The starting design was an antibody Fv that sat against β-strands of the chaperone protein DnaJ from Cyanophyceae, with heavy-chain and light-chain loops sharing the interface. All structures and binding effects described here were predicted by computation, and none was measured.

Target, possibly a single domain of the protein: MFTRDKMNILSEITISYLQAILGCTVAVDTVDGEQELSIPAGTQPNTILTLENLGVPKLGNDAIRGDHLITVKVDIPTRINAEERDLLEKLAHIKGQSHGKGGLEGFLGSLFHK

Starting design: VH: EVQLVESGGGLIQPGGSLRLSCAASGFTFSKYAMSWVRQAPGKGLEWVSVIWVSGKTNYADSVKGRFTISRDNSKNTLYLQMSSLRAEDTAVYYCARGLKRKESYWGQGTMVTVSS VL: DIQMTQSPFTLSASVGDRVTITCRASQSVFGKLNWYQQKPGKAPKLLIYAADTLQSGVPSRFSGSESGTDFTLTISSLQPEDFATYYCQQRYFAPSTFGQGTKVEIK

Binder residues carry the prefix H: or L: for the heavy or light chain, and unprefixed residues belong to the target. Numbering is sequential along each chain rather than by an antibody scheme.

In CDR-H2, H:W52 lay across E34, Q35 and E36, with H:V53 against Q35. In CDR-H3, H:L99 made a main-chain hydrogen bond with E34, and H:K100 rested on the loop at D32 and G33. On the light-chain side, L:F30 covered T14, I15 and D75, while L:Y92 touched I13 and V26 and hydrogen-bonded to Q19 and the backbones of T14 and A27. Salt bridges joined H:K56 to E36, L:R91 to E34 and L:K32 to D29. This design was the first incumbent, the running best against which a variant was judged.

With L:A94N in the binder, the complex was predicted to be about as stable as before. The CDR-L3 alanine had only grazed T25, and asparagine merely brushed T25 and V26. Elsewhere, H:W52 reached A27 and H:K56 hydrogen-bonded to S38, but L:Y92 let go of Q19. The edit was not kept.

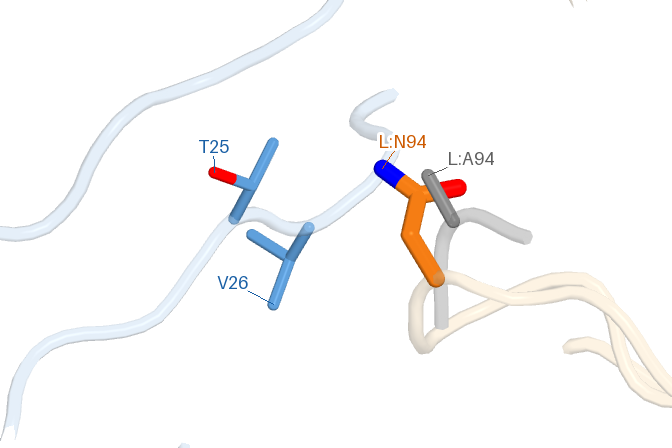
L:A94N beside T25 and V26, with the old side chain gray, the new one orange and target residues blue. The close-ups each come from a single predicted structure, whose polar contacts are dashed; the text goes by what most predictions agree on, which may be fewer bonds.

The predicted effect of H:K100M on binding, judged against the incumbent, was a reduction. Lysine had lain against D32 and G33, and methionine offered similar length without the charge. A positive group may have suited this acidic loop, but the variant could not be placed reliably on the target, so its contacts were unknown. Lysine stayed.

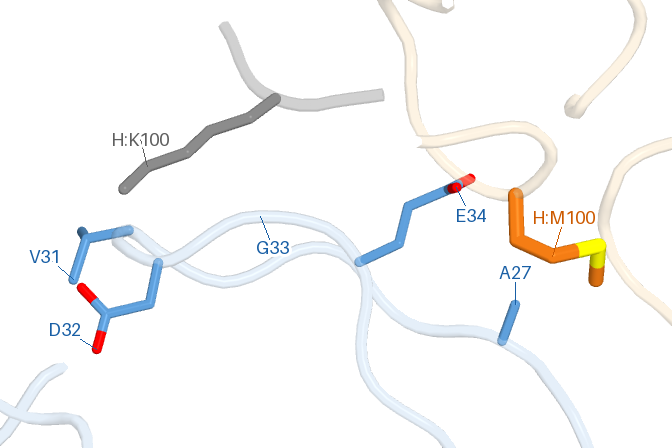
H:K100M laid onto the incumbent's pose, near A27 and the stretch from V31 to E34.

Had H:K100I and L:K32Y been made together, binding would, by prediction, have been compromised. The edits removed both the lysine beside D32 and the lysine paired with D29. Lost charge complementarity was a plausible cause, although no dependable structure emerged and neither edit could be blamed alone. Both were dropped.

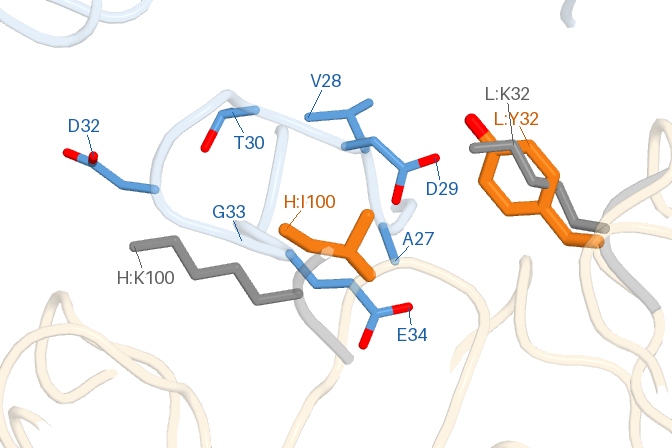
H:K100I and L:K32Y laid onto the incumbent's pose, among target residues including D29, D32 and E34.

After H:A33S and H:L99M, predicted affinity held about level. Serine in CDR-H1 skimmed E34 just as alanine had. Methionine made only glancing contact with G33 and E34, and the main-chain hydrogen bond of H:L99 was lost without evident net cost. The starting design remained the incumbent.

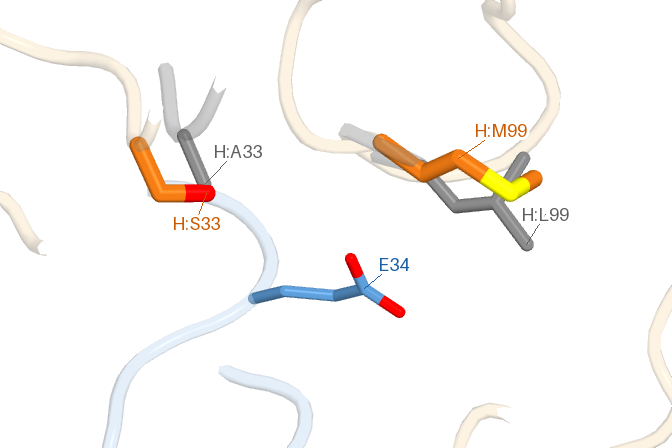
H:A33S and H:L99M beside E34.

The combined H:K56T and H:K100I change hurt predicted binding. Threonine could not reproduce the salt bridge to E36, and isoleucine put a branched hydrocarbon where lysine had met D32 and G33. The binding geometry was uncertain, but the result again suggested a cost to removing positive charge opposite an acidic surface. Neither edit was retained.

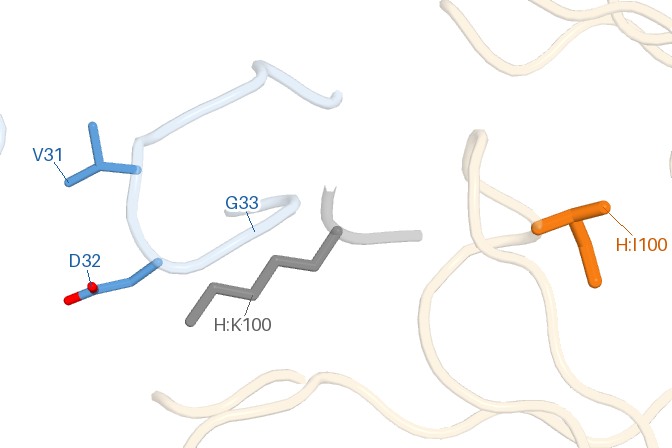
H:K100I laid onto the incumbent's pose, near V31, D32 and G33.

H:R101F was likely a large improvement, according to the prediction. The CDR-H3 arginine had found no steady partner, whereas phenylalanine lay against A27, V28 and D29 and hydrogen-bonded to E34 through its backbone. The ring probably supplied a firm, buriable surface that the flexible, strongly hydrated arginine had not.

The surrounding contacts shifted too. H:W52 reached A27, and H:V53 gained contact with G33 and a main-chain hydrogen bond with E34. H:K100 left D32 and G33, and L:K32 lost its salt bridge to D29, suggesting that close fit could outweigh an ion pair. This variant became the incumbent.

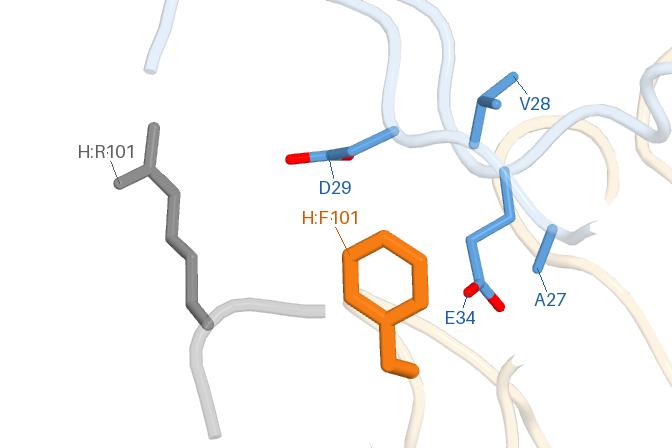
H:R101F with A27, V28, D29 and E34, the earlier binder laid onto the variant's pose.

Assuming the binder acquired L:Y92H, the complex was expected to be about as stable as before. Histidine preserved the tyrosine's contact with V26 and its hydrogen bonds to the T14 and A27 backbones, and it also touched I13. Either polar aromatic ring seemed able to fill this role. Tyrosine stayed in the incumbent.

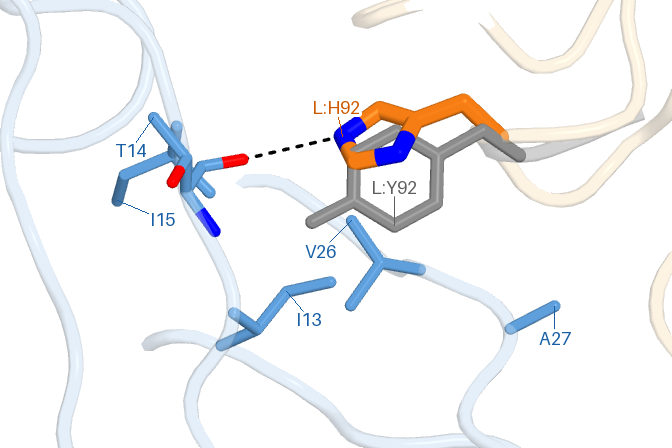
L:Y92H among I13, T14, I15, V26 and A27.

The computed effect of H:G98N with H:L99V was a large reduction in binding. Glycine had lain at the fringe of E34, and the leucine backbone had hydrogen-bonded to that residue. No trustworthy placement was found for the variant. Adding a side chain at the glycine and β-branching next to it may have distorted CDR-H3, and the pair was rejected.

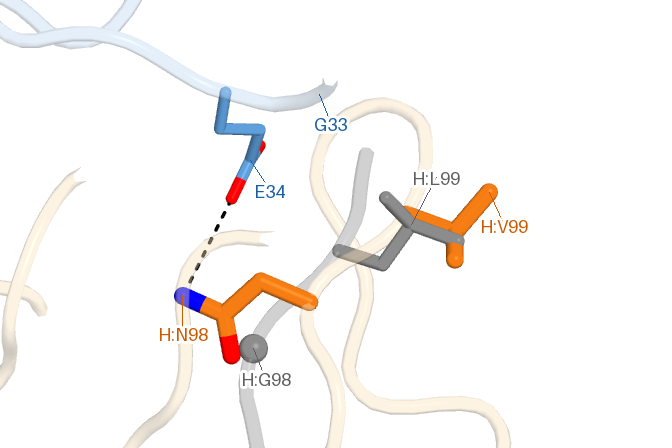
H:G98N and H:L99V near G33 and E34.

If H:K56S and L:F30M had been adopted, modelled binding would probably have been weaker. Serine still touched E36, but a hydrogen bond replaced the salt bridge. In CDR-L1, methionine kept the phenylalanine's contact with T14 and lost I15 and D75. Either loss could have contributed, and the incumbent stood.

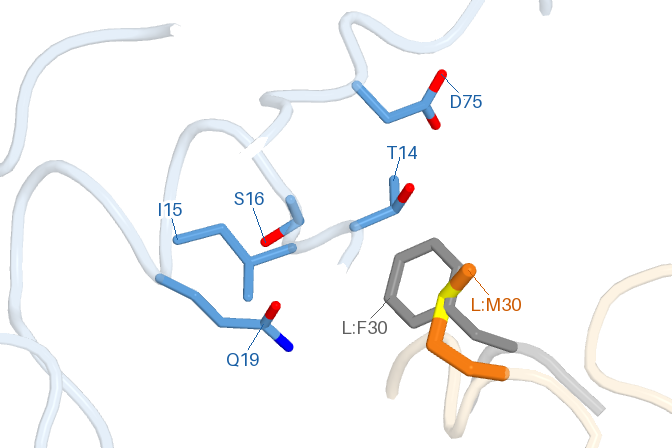
L:F30M with T14, I15, S16, Q19 and D75.

As a result of H:S54G and H:F101A, predicted affinity fell sharply. Glycine removed a hydroxyl that had hydrogen-bonded to Q35, and alanine removed the ring lying along A27, V28 and D29. The earlier gain from phenylalanine made its loss the likelier cause, but the edits were not separated and the variant had no reliable bound structure. Both were discarded.

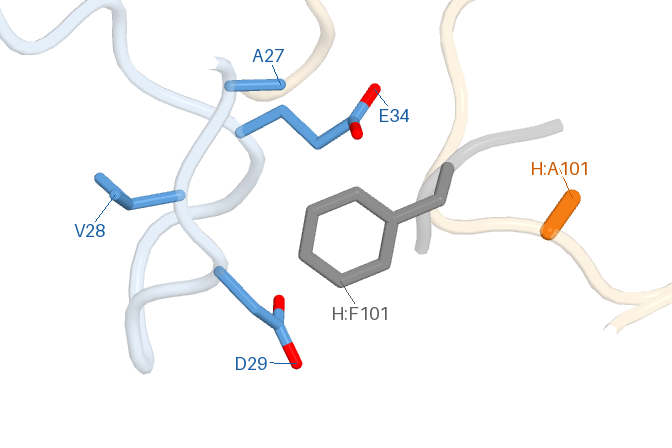
H:F101A laid onto the incumbent's pose, with A27, V28, D29 and E34.

The H:V53Y and H:N58H change was roughly neutral for predicted binding. Tyrosine extended the valine's footprint on G33 and Q35 to D32, E34 and the target's L54, but lost the main-chain hydrogen bond with E34. Histidine settled against T25 and E36, which asparagine had scarcely reached, and hydrogen-bonded to E36. H:W52 also bonded to E36 while leaving A27. The broader contact brought no clear benefit, and neither edit was kept.

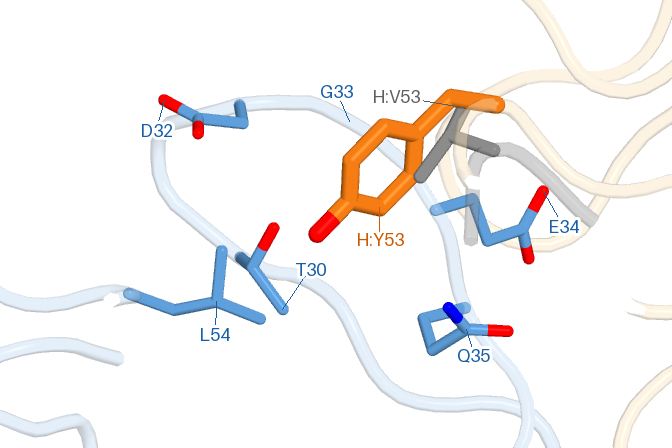
H:V53Y near T30, the stretch from D32 to Q35, and the target's L54.

H:S54L with L:Y92H was predicted to be an improvement. Leucine gave up the serine's side-chain hydrogen bond to Q35, kept the backbone one, and nestled against Q35 and the target's L54. Histidine retained V26 and A27 while trading the T14 hydrogen bond for one to Q19. The L:S28 backbone also bonded to Q19, and L:F93 lost contact with V26. Because L:Y92H alone had been neutral, the leucine's nonpolar contact was the likelier source of the gain, though the edits may have cooperated. Both joined H:F101 in the incumbent.

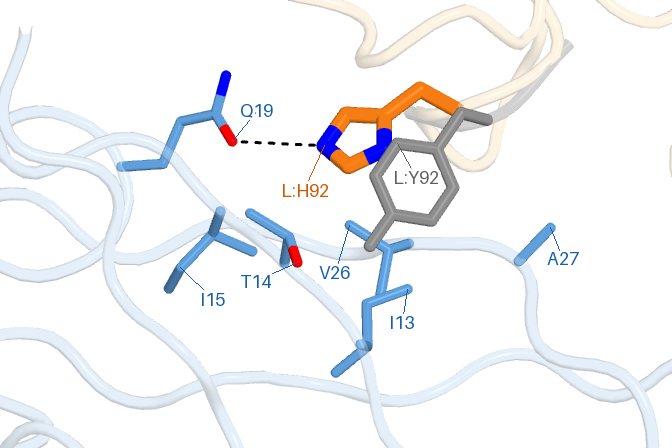
L:Y92H with I13, T14, I15, Q19, V26 and A27.

Once the binder acquired H:L99D and L:A94I, the complex was predicted to be more stable. Aspartate kept the leucine's backbone hydrogen bond to E34 and showed no new contact. Isoleucine preserved what alanine had by then established, a main-chain hydrogen bond with T25 and contact with T25 and V26, and extended to E36. Nearby, L:Q27 replaced L:S28 and L:H92 in bonding to Q19, L:H92 bonded to the T14 backbone, L:F93 gained I15 and L:F30 left S16. A β-branched hydrophobic residue plausibly suited this pairing with a strand, but the credit could not be divided. Both edits were carried forward.

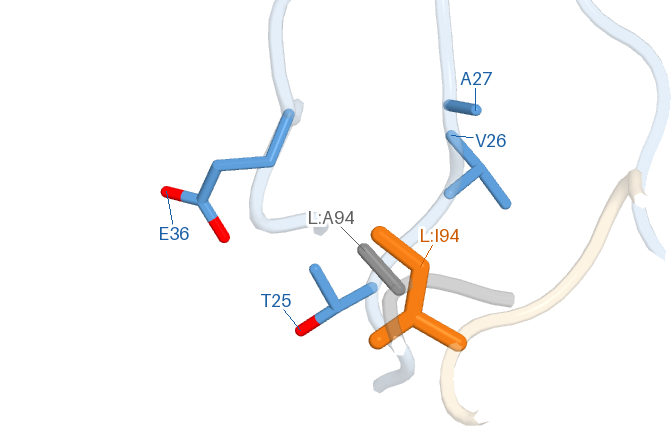
L:A94I beside T25, V26, A27 and E36.

Judged against that incumbent, the effect of H:L54M and H:G98I was a large reduction in predicted binding. Methionine still touched Q35 and the target's L54 but lost the backbone hydrogen bond to Q35. Isoleucine, like glycine, hardly met E34. H:V53 and H:D99 both lost their hydrogen bonds to E34, and H:V53 left G33, although H:K100 and H:F101 gained close contact with D29 and E34, respectively. Bulk in place of the glycine may have disturbed the backbone fit, though that edit was not isolated. The variant was set aside.

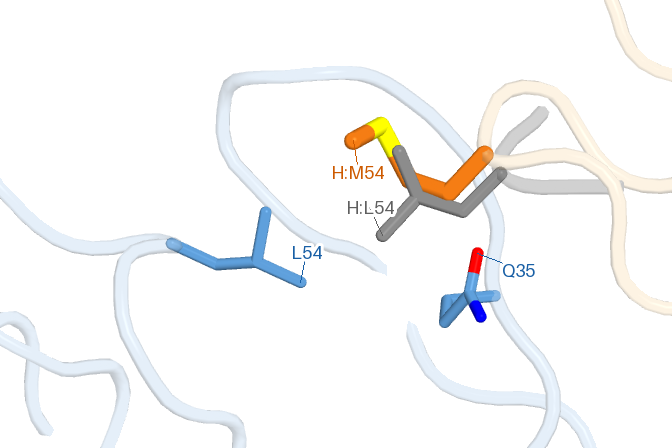
H:L54M beside the target's Q35 and L54.

Had H:N58G and H:K100A been made, binding would have been expected to suffer. Glycine gave up the asparagine's faint contact with T25 and E36. H:K100 had formed a salt bridge with D29 in the incumbent, whereas alanine only grazed D29 and E34. The salt bridge from H:K56 to E36 also disappeared, while H:W52 gained a hydrogen bond there. The lost ion pairs offered the simplest explanation, and the incumbent was retained.

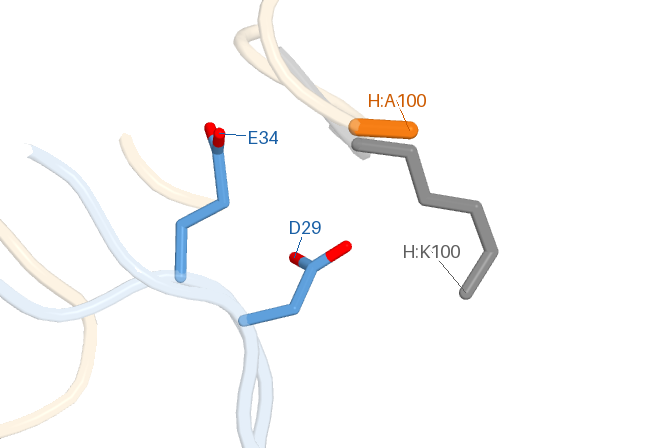
H:K100A near D29 and E34.

The best design overall carried H:S54L, H:L99D, H:R101F, L:Y92H and L:A94I. It was predicted to bind far better than the starting design, and its interface was modelled with confidence.

Final design: VH: EVQLVESGGGLIQPGGSLRLSCAASGFTFSKYAMSWVRQAPGKGLEWVSVIWVLGKTNYADSVKGRFTISRDNSKNTLYLQMSSLRAEDTAVYYCARGDKFKESYWGQGTMVTVSS VL: DIQMTQSPFTLSASVGDRVTITCRASQSVFGKLNWYQQKPGKAPKLLIYAADTLQSGVPSRFSGSESGTDFTLTISSLQPEDFATYYCQQRHFIPSTFGQGTKVEIK

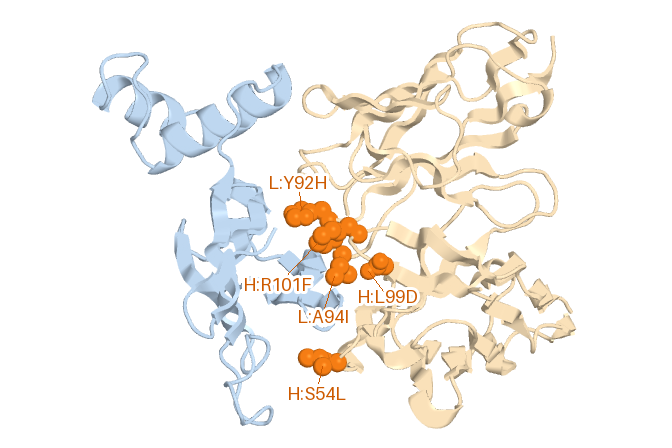
The whole final complex, with the target pale blue, the binder pale orange and side chains that differ from the start as orange spheres.

Against this target, the predictions favored aromatic and aliphatic side chains laid along the strands and supported by backbone hydrogen bonds to T25, A27, E34 and Q35. The clearest preference was for phenylalanine at H:101, over A27, V28 and D29. Leucine at H:54 and isoleucine at L:94 fitted the same pattern, although each arrived with another edit. H:W52, L:F30 and L:F93 supplied further aromatic contact, and L:92 accepted either tyrosine or histidine.

Positive charge appeared useful where it met an acidic partner, as H:K56 did at E36, H:K100 at D29 and the unedited L:R91 at E34. H:99 worked through its backbone and accommodated leucine, methionine or aspartate. The predictions argued against stripping the lysines from H:56 and H:100, giving up the rings at H:101 or L:30, or replacing the glycine at H:98, with the caution that most of this evidence came from paired edits.